Researcher: The target is the bacterial heat shock protein Hsp20: MYLSRVMQILINSENGIYQKNIWQPSADIYRIEQGWLVKLDLAGVRSEDIHLSVRGQHLIIQGLRRDWIVETGQQYYSMEIAYNRFKRVIELPTHLEHARITTEYRDGMLLIWLKTAPKGGL

The starting nanobody, numbered sequentially along its chain, is: QVQLQESGGGLVQAGGSLRLSCATSTHLSDLLSVAWFRQAPGKEREFVAVLGFSSGSADYANSVKNRFTISRDNAKNTVYLQMNSLKPEDTAVYYCAAEQKSISLADLLKGDNWGQGTQVTVSS

Co-folded model of the target and the binder:
């Protein structure tokens, strides 16, 4: 099947390229002794603009990256940084409702510890 | 942040029972779970029990399993810890803590806001 450049753009838009308005932060996932460590690259995002949710096996990180350096009269030359709304959904191989959640946020890197409470198996 | 108030502690003889209450400032439906912890003098705070609100499932430390039961009353926004067959080793200050289904990172970074807890003393 042979597609024109315009058709490729439309196909990508319908298959999720337009969903690039919702930026998906990169993440690393570590197995640790009593659970999980999730690390997300959220450079330039304020802690007030980050929300965490837990649903079953899903950890949901969402919010807003503001473009606070915008000057009047500027023209686009090269634009690669995603701004505005972001969402990342991470599925772990366990239910998270009993997990204790602690975090660290430094230099735009978010660390999330999801530790199960010890129940004799530590 | 969710505010929690523990109550129901007291002095009881070994083999006795107590029911602790954890009243929350929000509807329990906004929470992922509520857990009980305890801290004896000179020891670290340790996990006791947790109740998940999506599944209704509970989990317990081995030292209290089959003696303690965690439950809830949604209308009162309260979680209970029924403690039966109490032993002197159960003497501690008991604390509750909640995990929220959804929380801003700014609030989460404020850290744990443990209450004053409720003292349970089990005499021999």

Modeller: All the structures and binding outcomes here come from computational prediction, not measurement.

Researcher: In the model, do L32R and L105I together tighten or loosen the complex?

Modeller: They loosen the modelled complex greatly, so neither stays. The binder's Leu32, in CDR1, rests against target Val54 and Glu97, whereas arginine finds no lasting contact. In CDR3, Leu105 nestles among target Ser47, Ile50, Thr103, Tyr105 and Leu110. Isoleucine keeps the backbone hydrogen bond to Ile50, adds one to Ser47 and reaches Leu52, but loses Thr103 and Tyr105. The whole binder shifts, and either substitution could be responsible.

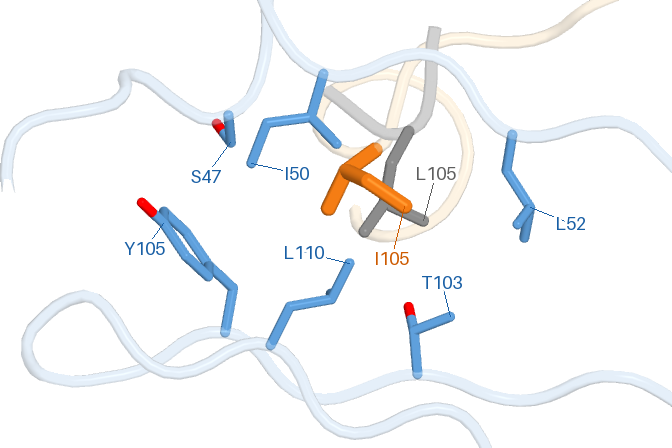
L105I near target Ile50, Leu52 and Tyr105, with the old binder overlaid on the new pose, the old side chain gray, the new one orange and target residues blue. These views use one predicted model apiece and draw its polar contacts as dashes; only those that persist from model to model count as bonds in the text.

Researcher: What's the verdict on F53L?

Modeller: Favourable: predicted binding improves, and this becomes the best design so far. The binder's Phe53, in CDR2, only grazes target Glu97, while Leu53 hydrogen-bonds to it through the backbone. The smaller side chain may let the loop settle closer, although binder Ser57 gives up a hydrogen bond to target His98.

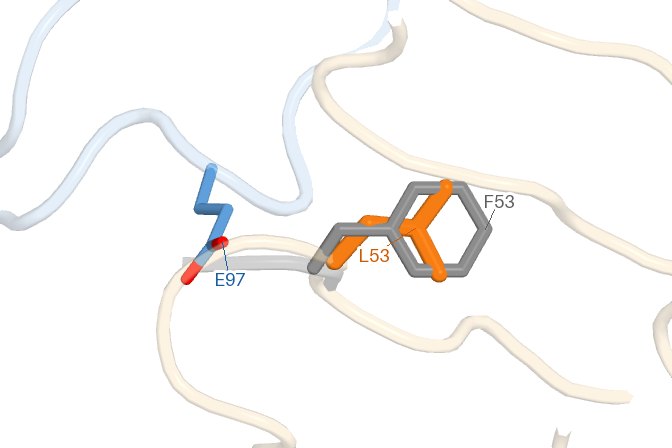
F53L beside target Glu97.

Researcher: What is the expected binding outcome of L32K?

Modeller: Probably much weaker binding, so Leu32 stays. With lysine, the model cannot place the binder reliably. A positive charge might seem suited to target Glu97, but leucine also covers target Val54, and that hydrophobic contact appears to matter more.

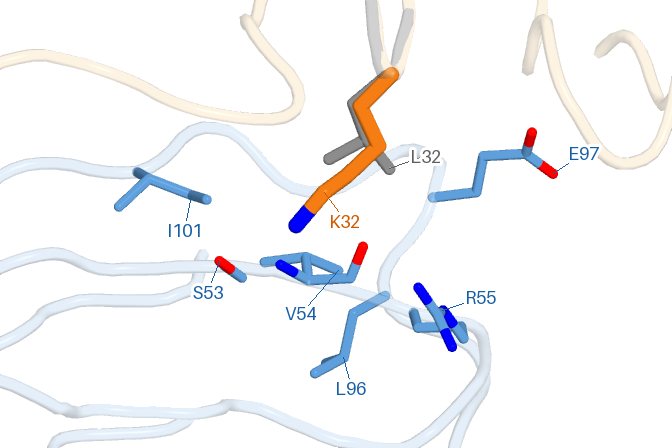
L32K overlaid on the earlier pose, near target Val54 and Glu97.

Researcher: Does L109G tighten or loosen the modelled complex?

Modeller: It loosens it sharply in the prediction, leaving no dependable pose, and is dropped. The binder's Leu109, in CDR3, only brushes target Ser47, Thr103, Glu104 and Tyr105, which hardly explains so large a loss. Glycine may make the loop too flexible.

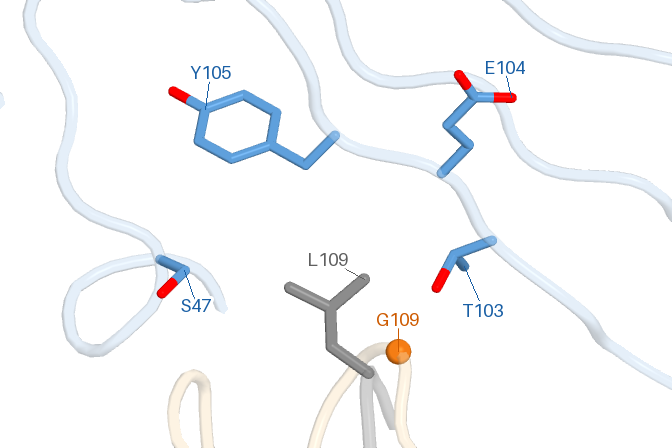
L109G overlaid on the earlier pose, near target Thr103, Glu104 and Tyr105.

Researcher: How do S102D and D112N fare together?

Modeller: Very unfavourably, with far weaker predicted binding, so both are discarded. In CDR3, Ser102 hydrogen-bonds to target Ser53, and Asp112 forms a salt bridge with target Arg100. The substitutions add a charge at the first site and remove one at the second. No clear pose emerges, and this candidate cannot separate their effects.

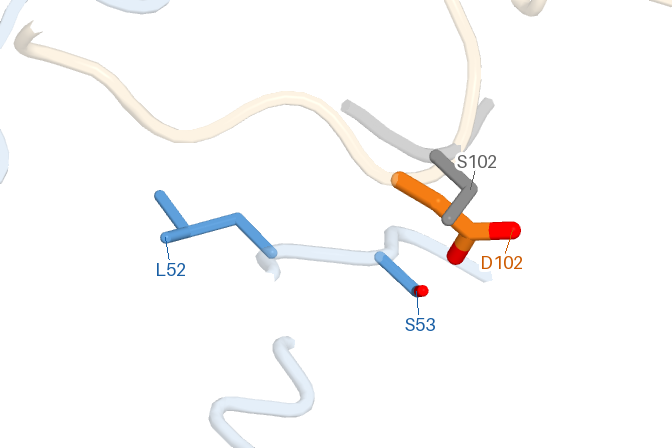
S102D overlaid on the earlier pose, near target Leu52 and Ser53.

Researcher: What should we expect from S57L with L108T?

Modeller: Probably greatly diminished binding, and neither is kept. The binder's Ser57, in CDR2, makes a backbone hydrogen bond to target His98, while Leu108, in CDR3, lightly touches target Leu52, Ile101 and Thr103. The candidate's placement is uncertain. Leucine could crowd His98, or threonine could cover the hydrophobic surface less well.

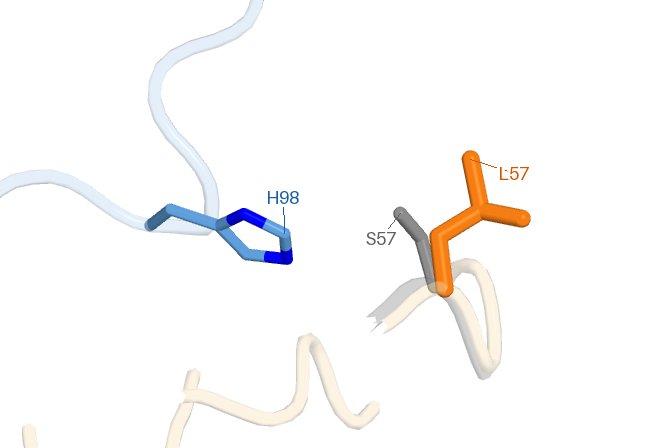
S57L overlaid on the earlier pose, beside target His98.

Researcher: Do D59N and S104N make the computed complex tighter or looser?

Modeller: Tighter, by the prediction, and both enter the best design so far. In CDR3, Ser104 only skims target Ile50 and His51, whereas the longer Asn104 lies against target Glu48 and hydrogen-bonds to its backbone. In CDR2, Asn59 forfeits aspartate's salt bridge with target Lys119 and merely brushes His98 and Ala117. Binder Phe47, Ala106 and Leu109 also gain contacts. Asn104 looks the likelier contributor, but it is not tested alone.

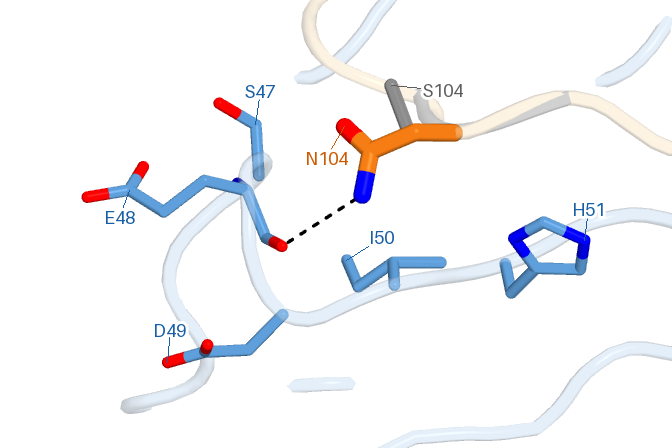
S104N near target Glu48, Ile50 and His51.

Researcher: What's the verdict on S102D with D112R?

Modeller: Strongly unfavourable: predicted binding is much weaker, so neither carries forward. The binder's Ser102 now hydrogen-bonds to both His51 and Ser53 of the target, and Asp112 still pairs with target Arg100. Arginine would put like charges together there, but with two substitutions and no reliable pose, the cause remains open.

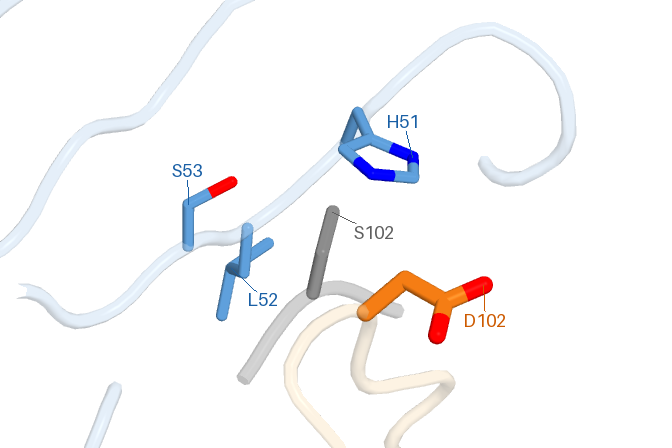
S102D overlaid on the earlier pose, near target His51 and Ser53.

Researcher: What is the likely outcome of S102T and N104H?

Modeller: Probably far poorer binding, and both are set aside. The model finds no convincing arrangement. At binder position 102, threonine keeps a hydroxyl but adds a methyl group near target His51 and Ser53. At 104, histidine puts a ring where the amide bonds to target Glu48. Either might fit badly.

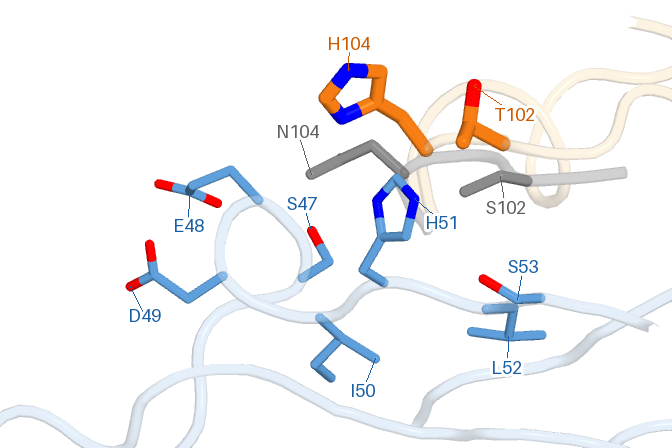
S102T and N104H overlaid on the earlier pose, along target Glu48, His51 and Ser53.

Researcher: In the model, does L32F tighten or loosen the complex?

Modeller: It loosens the predicted complex severely, with no trustworthy pose, so Leu32 remains. Phenylalanine is hydrophobic too, yet fails like lysine. The spot against target Val54 and Glu97 seems to need leucine's size and shape as well as its nonpolar character.

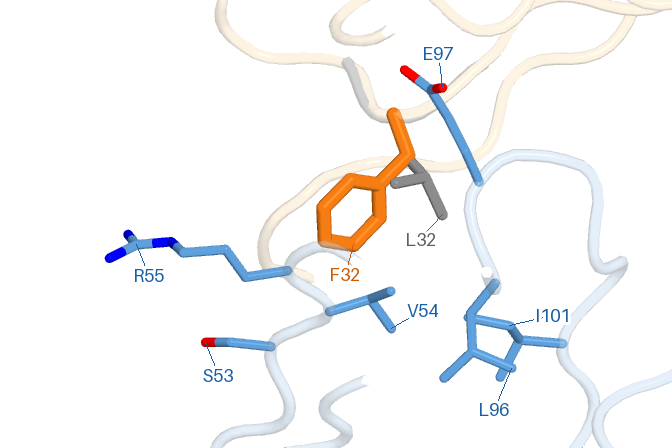
L32F overlaid on the earlier pose, near target Val54 and Glu97.

Researcher: And the verdict on D112R alone?

Modeller: Neutral. Predicted binding is about the same, and the best design so far keeps Asp112. The salt bridge with target Arg100 disappears and the new arginine has no steady partner, so that bridge appears dispensable.

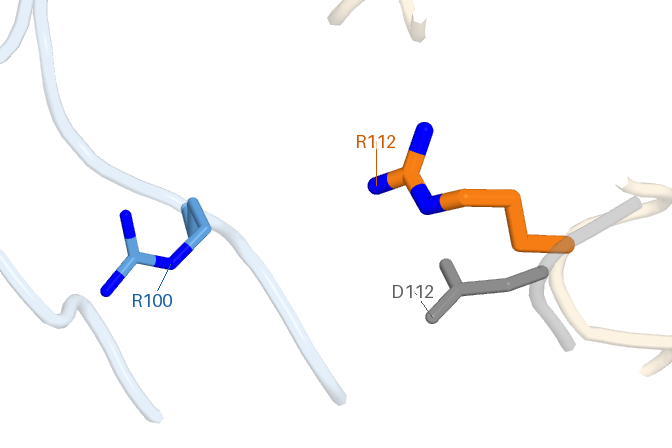
D112R near target Arg100.

Researcher: What is the expected outcome of S102D alone?

Modeller: Probably much reduced binding, again without a settled pose, so Ser102 stays. This substitution is enough by itself to account for both failed pairs containing it. The binder's small, neutral hydroxyl fits against target His51 and Ser53, where a larger, charged carboxylate may be hard to accommodate.

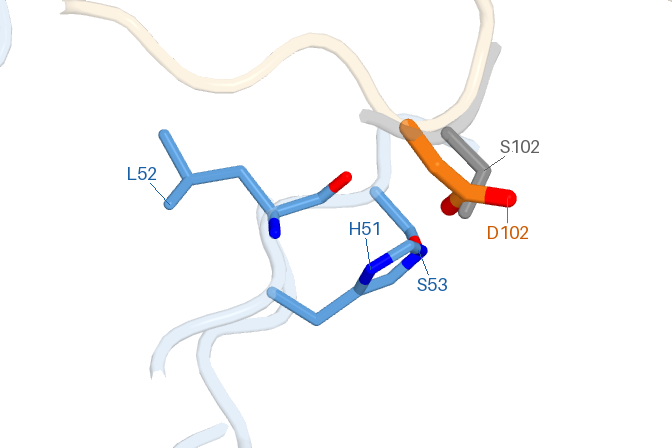
S102D overlaid on the earlier pose, beside target His51, Leu52 and Ser53.

Researcher: Do K101V and A106F tighten or loosen the modelled complex?

Modeller: They are predicted to loosen it drastically, and neither is retained. In CDR3, Lys101 pairs backbone to backbone with target Val54. Ala106 does likewise with target Ser47 and sits against Ser47 and Glu48. The candidate has no credible pose. Phenylalanine may be too bulky for alanine's place, though valine could also be at fault.

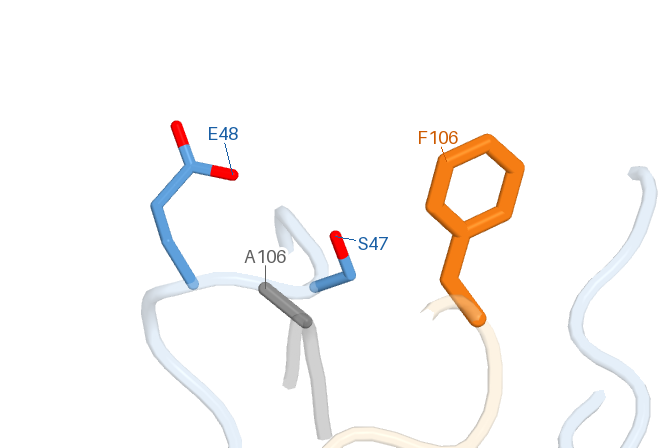
A106F overlaid on the earlier pose, near target Ser47 and Glu48.

Researcher: What's the verdict on N59D with Q100E?

Modeller: Favourable: computed binding improves, giving a new best design so far. Where Asn59 made only glancing contacts, the restored aspartate recovers the salt bridge with target Lys119. Framework Asn62 gains hydrogen bonds to the backbone of target Lys119 and Gly121, while binder Phe47 loses target Leu122 and Ser102 loses its bond to target His51. Position 100, in CDR3, has no stable target contact as glutamine or glutamate. The bridge is a plausible explanation, but an indirect effect of Glu100 cannot be excluded.

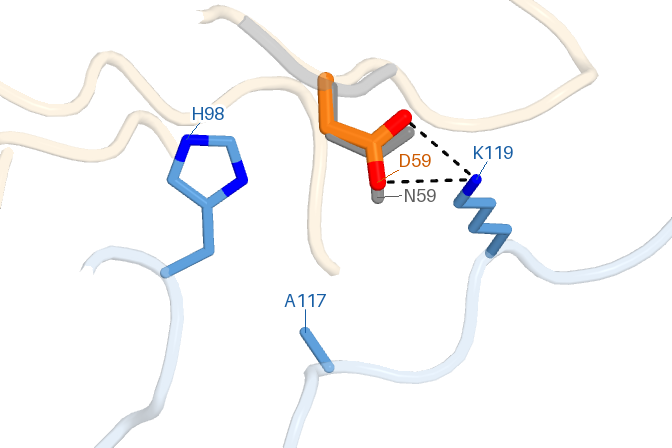
N59D near target His98, Ala117 and Lys119.

Researcher: What binding outcome is expected from S54R and I103V?

Modeller: Probably far weaker binding, so both are rejected. The binder's Ser54, in CDR2, hydrogen-bonds through its backbone to target Glu97, and Ile103, in CDR3, pairs with the backbone of target Leu52. Arginine adds bulk and valine removes a carbon. Either could keep those bonds in principle, so the contacts don't explain why the model loses a definite pose.

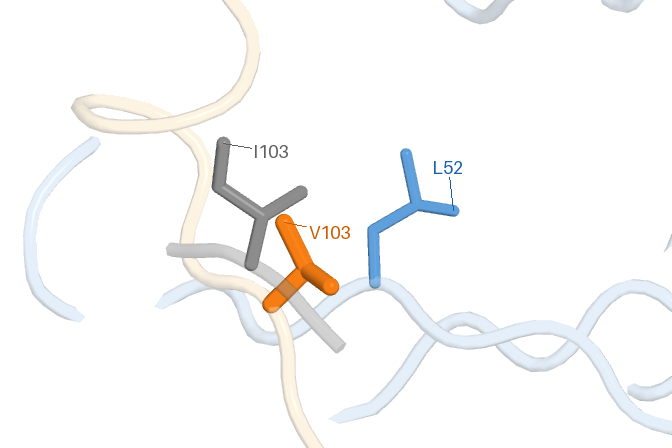
I103V overlaid on the earlier pose, beside target Leu52.

Researcher: Which design is best overall?

Modeller: The one carrying F53L, Q100E and S104N, with the original Asp59 restored. Its interface is confidently modelled, and it is predicted to bind far better than the start: QVQLQESGGGLVQAGGSLRLSCATSTHLSDLLSVAWFRQAPGKEREFVAVLGLSSGSADYANSVKNRFTISRDNAKNTVYLQMNSLKPEDTAVYYCAAEEKSINLADLLKGDNWGQGTQVTVSS

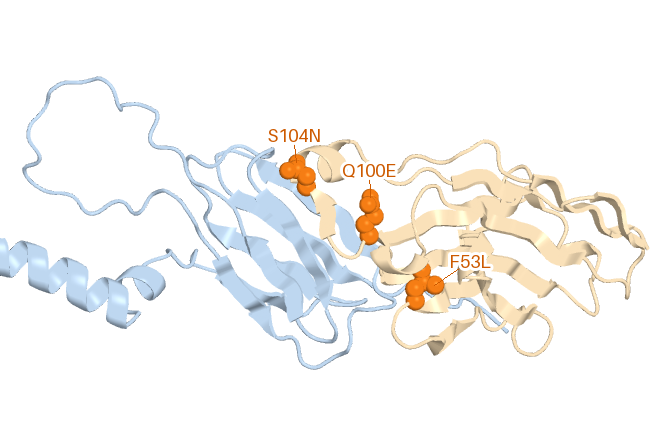
The final complex, with the target pale blue, the binder pale orange and side chains that differ from the start as orange spheres.

Researcher: What does this target want from a binder?

Modeller: The predictions favour a CDR3 that runs along target Ser47 to Val54, held by backbone hydrogen bonds from binder positions 101, 103, 105 and 106. On that stretch they favour a small, neutral serine at 102 and leucine at 105, which packs among target Ile50, Leu52, Tyr105 and Leu110. Asparagine at 104 and alanine at 106 suit target Glu48, although the evidence comes from paired substitutions.

Elsewhere, they favour binder Leu32 against target Val54 and leucine at 53, in a CDR2 whose backbone bonds to target Glu97 and His98. Binder Asp59 seems useful opposite target Lys119, whereas the salt bridge from binder Asp112 looks optional. The clearest things to avoid in the binder are lysine or phenylalanine at 32, aspartate at 102 and glycine at 109.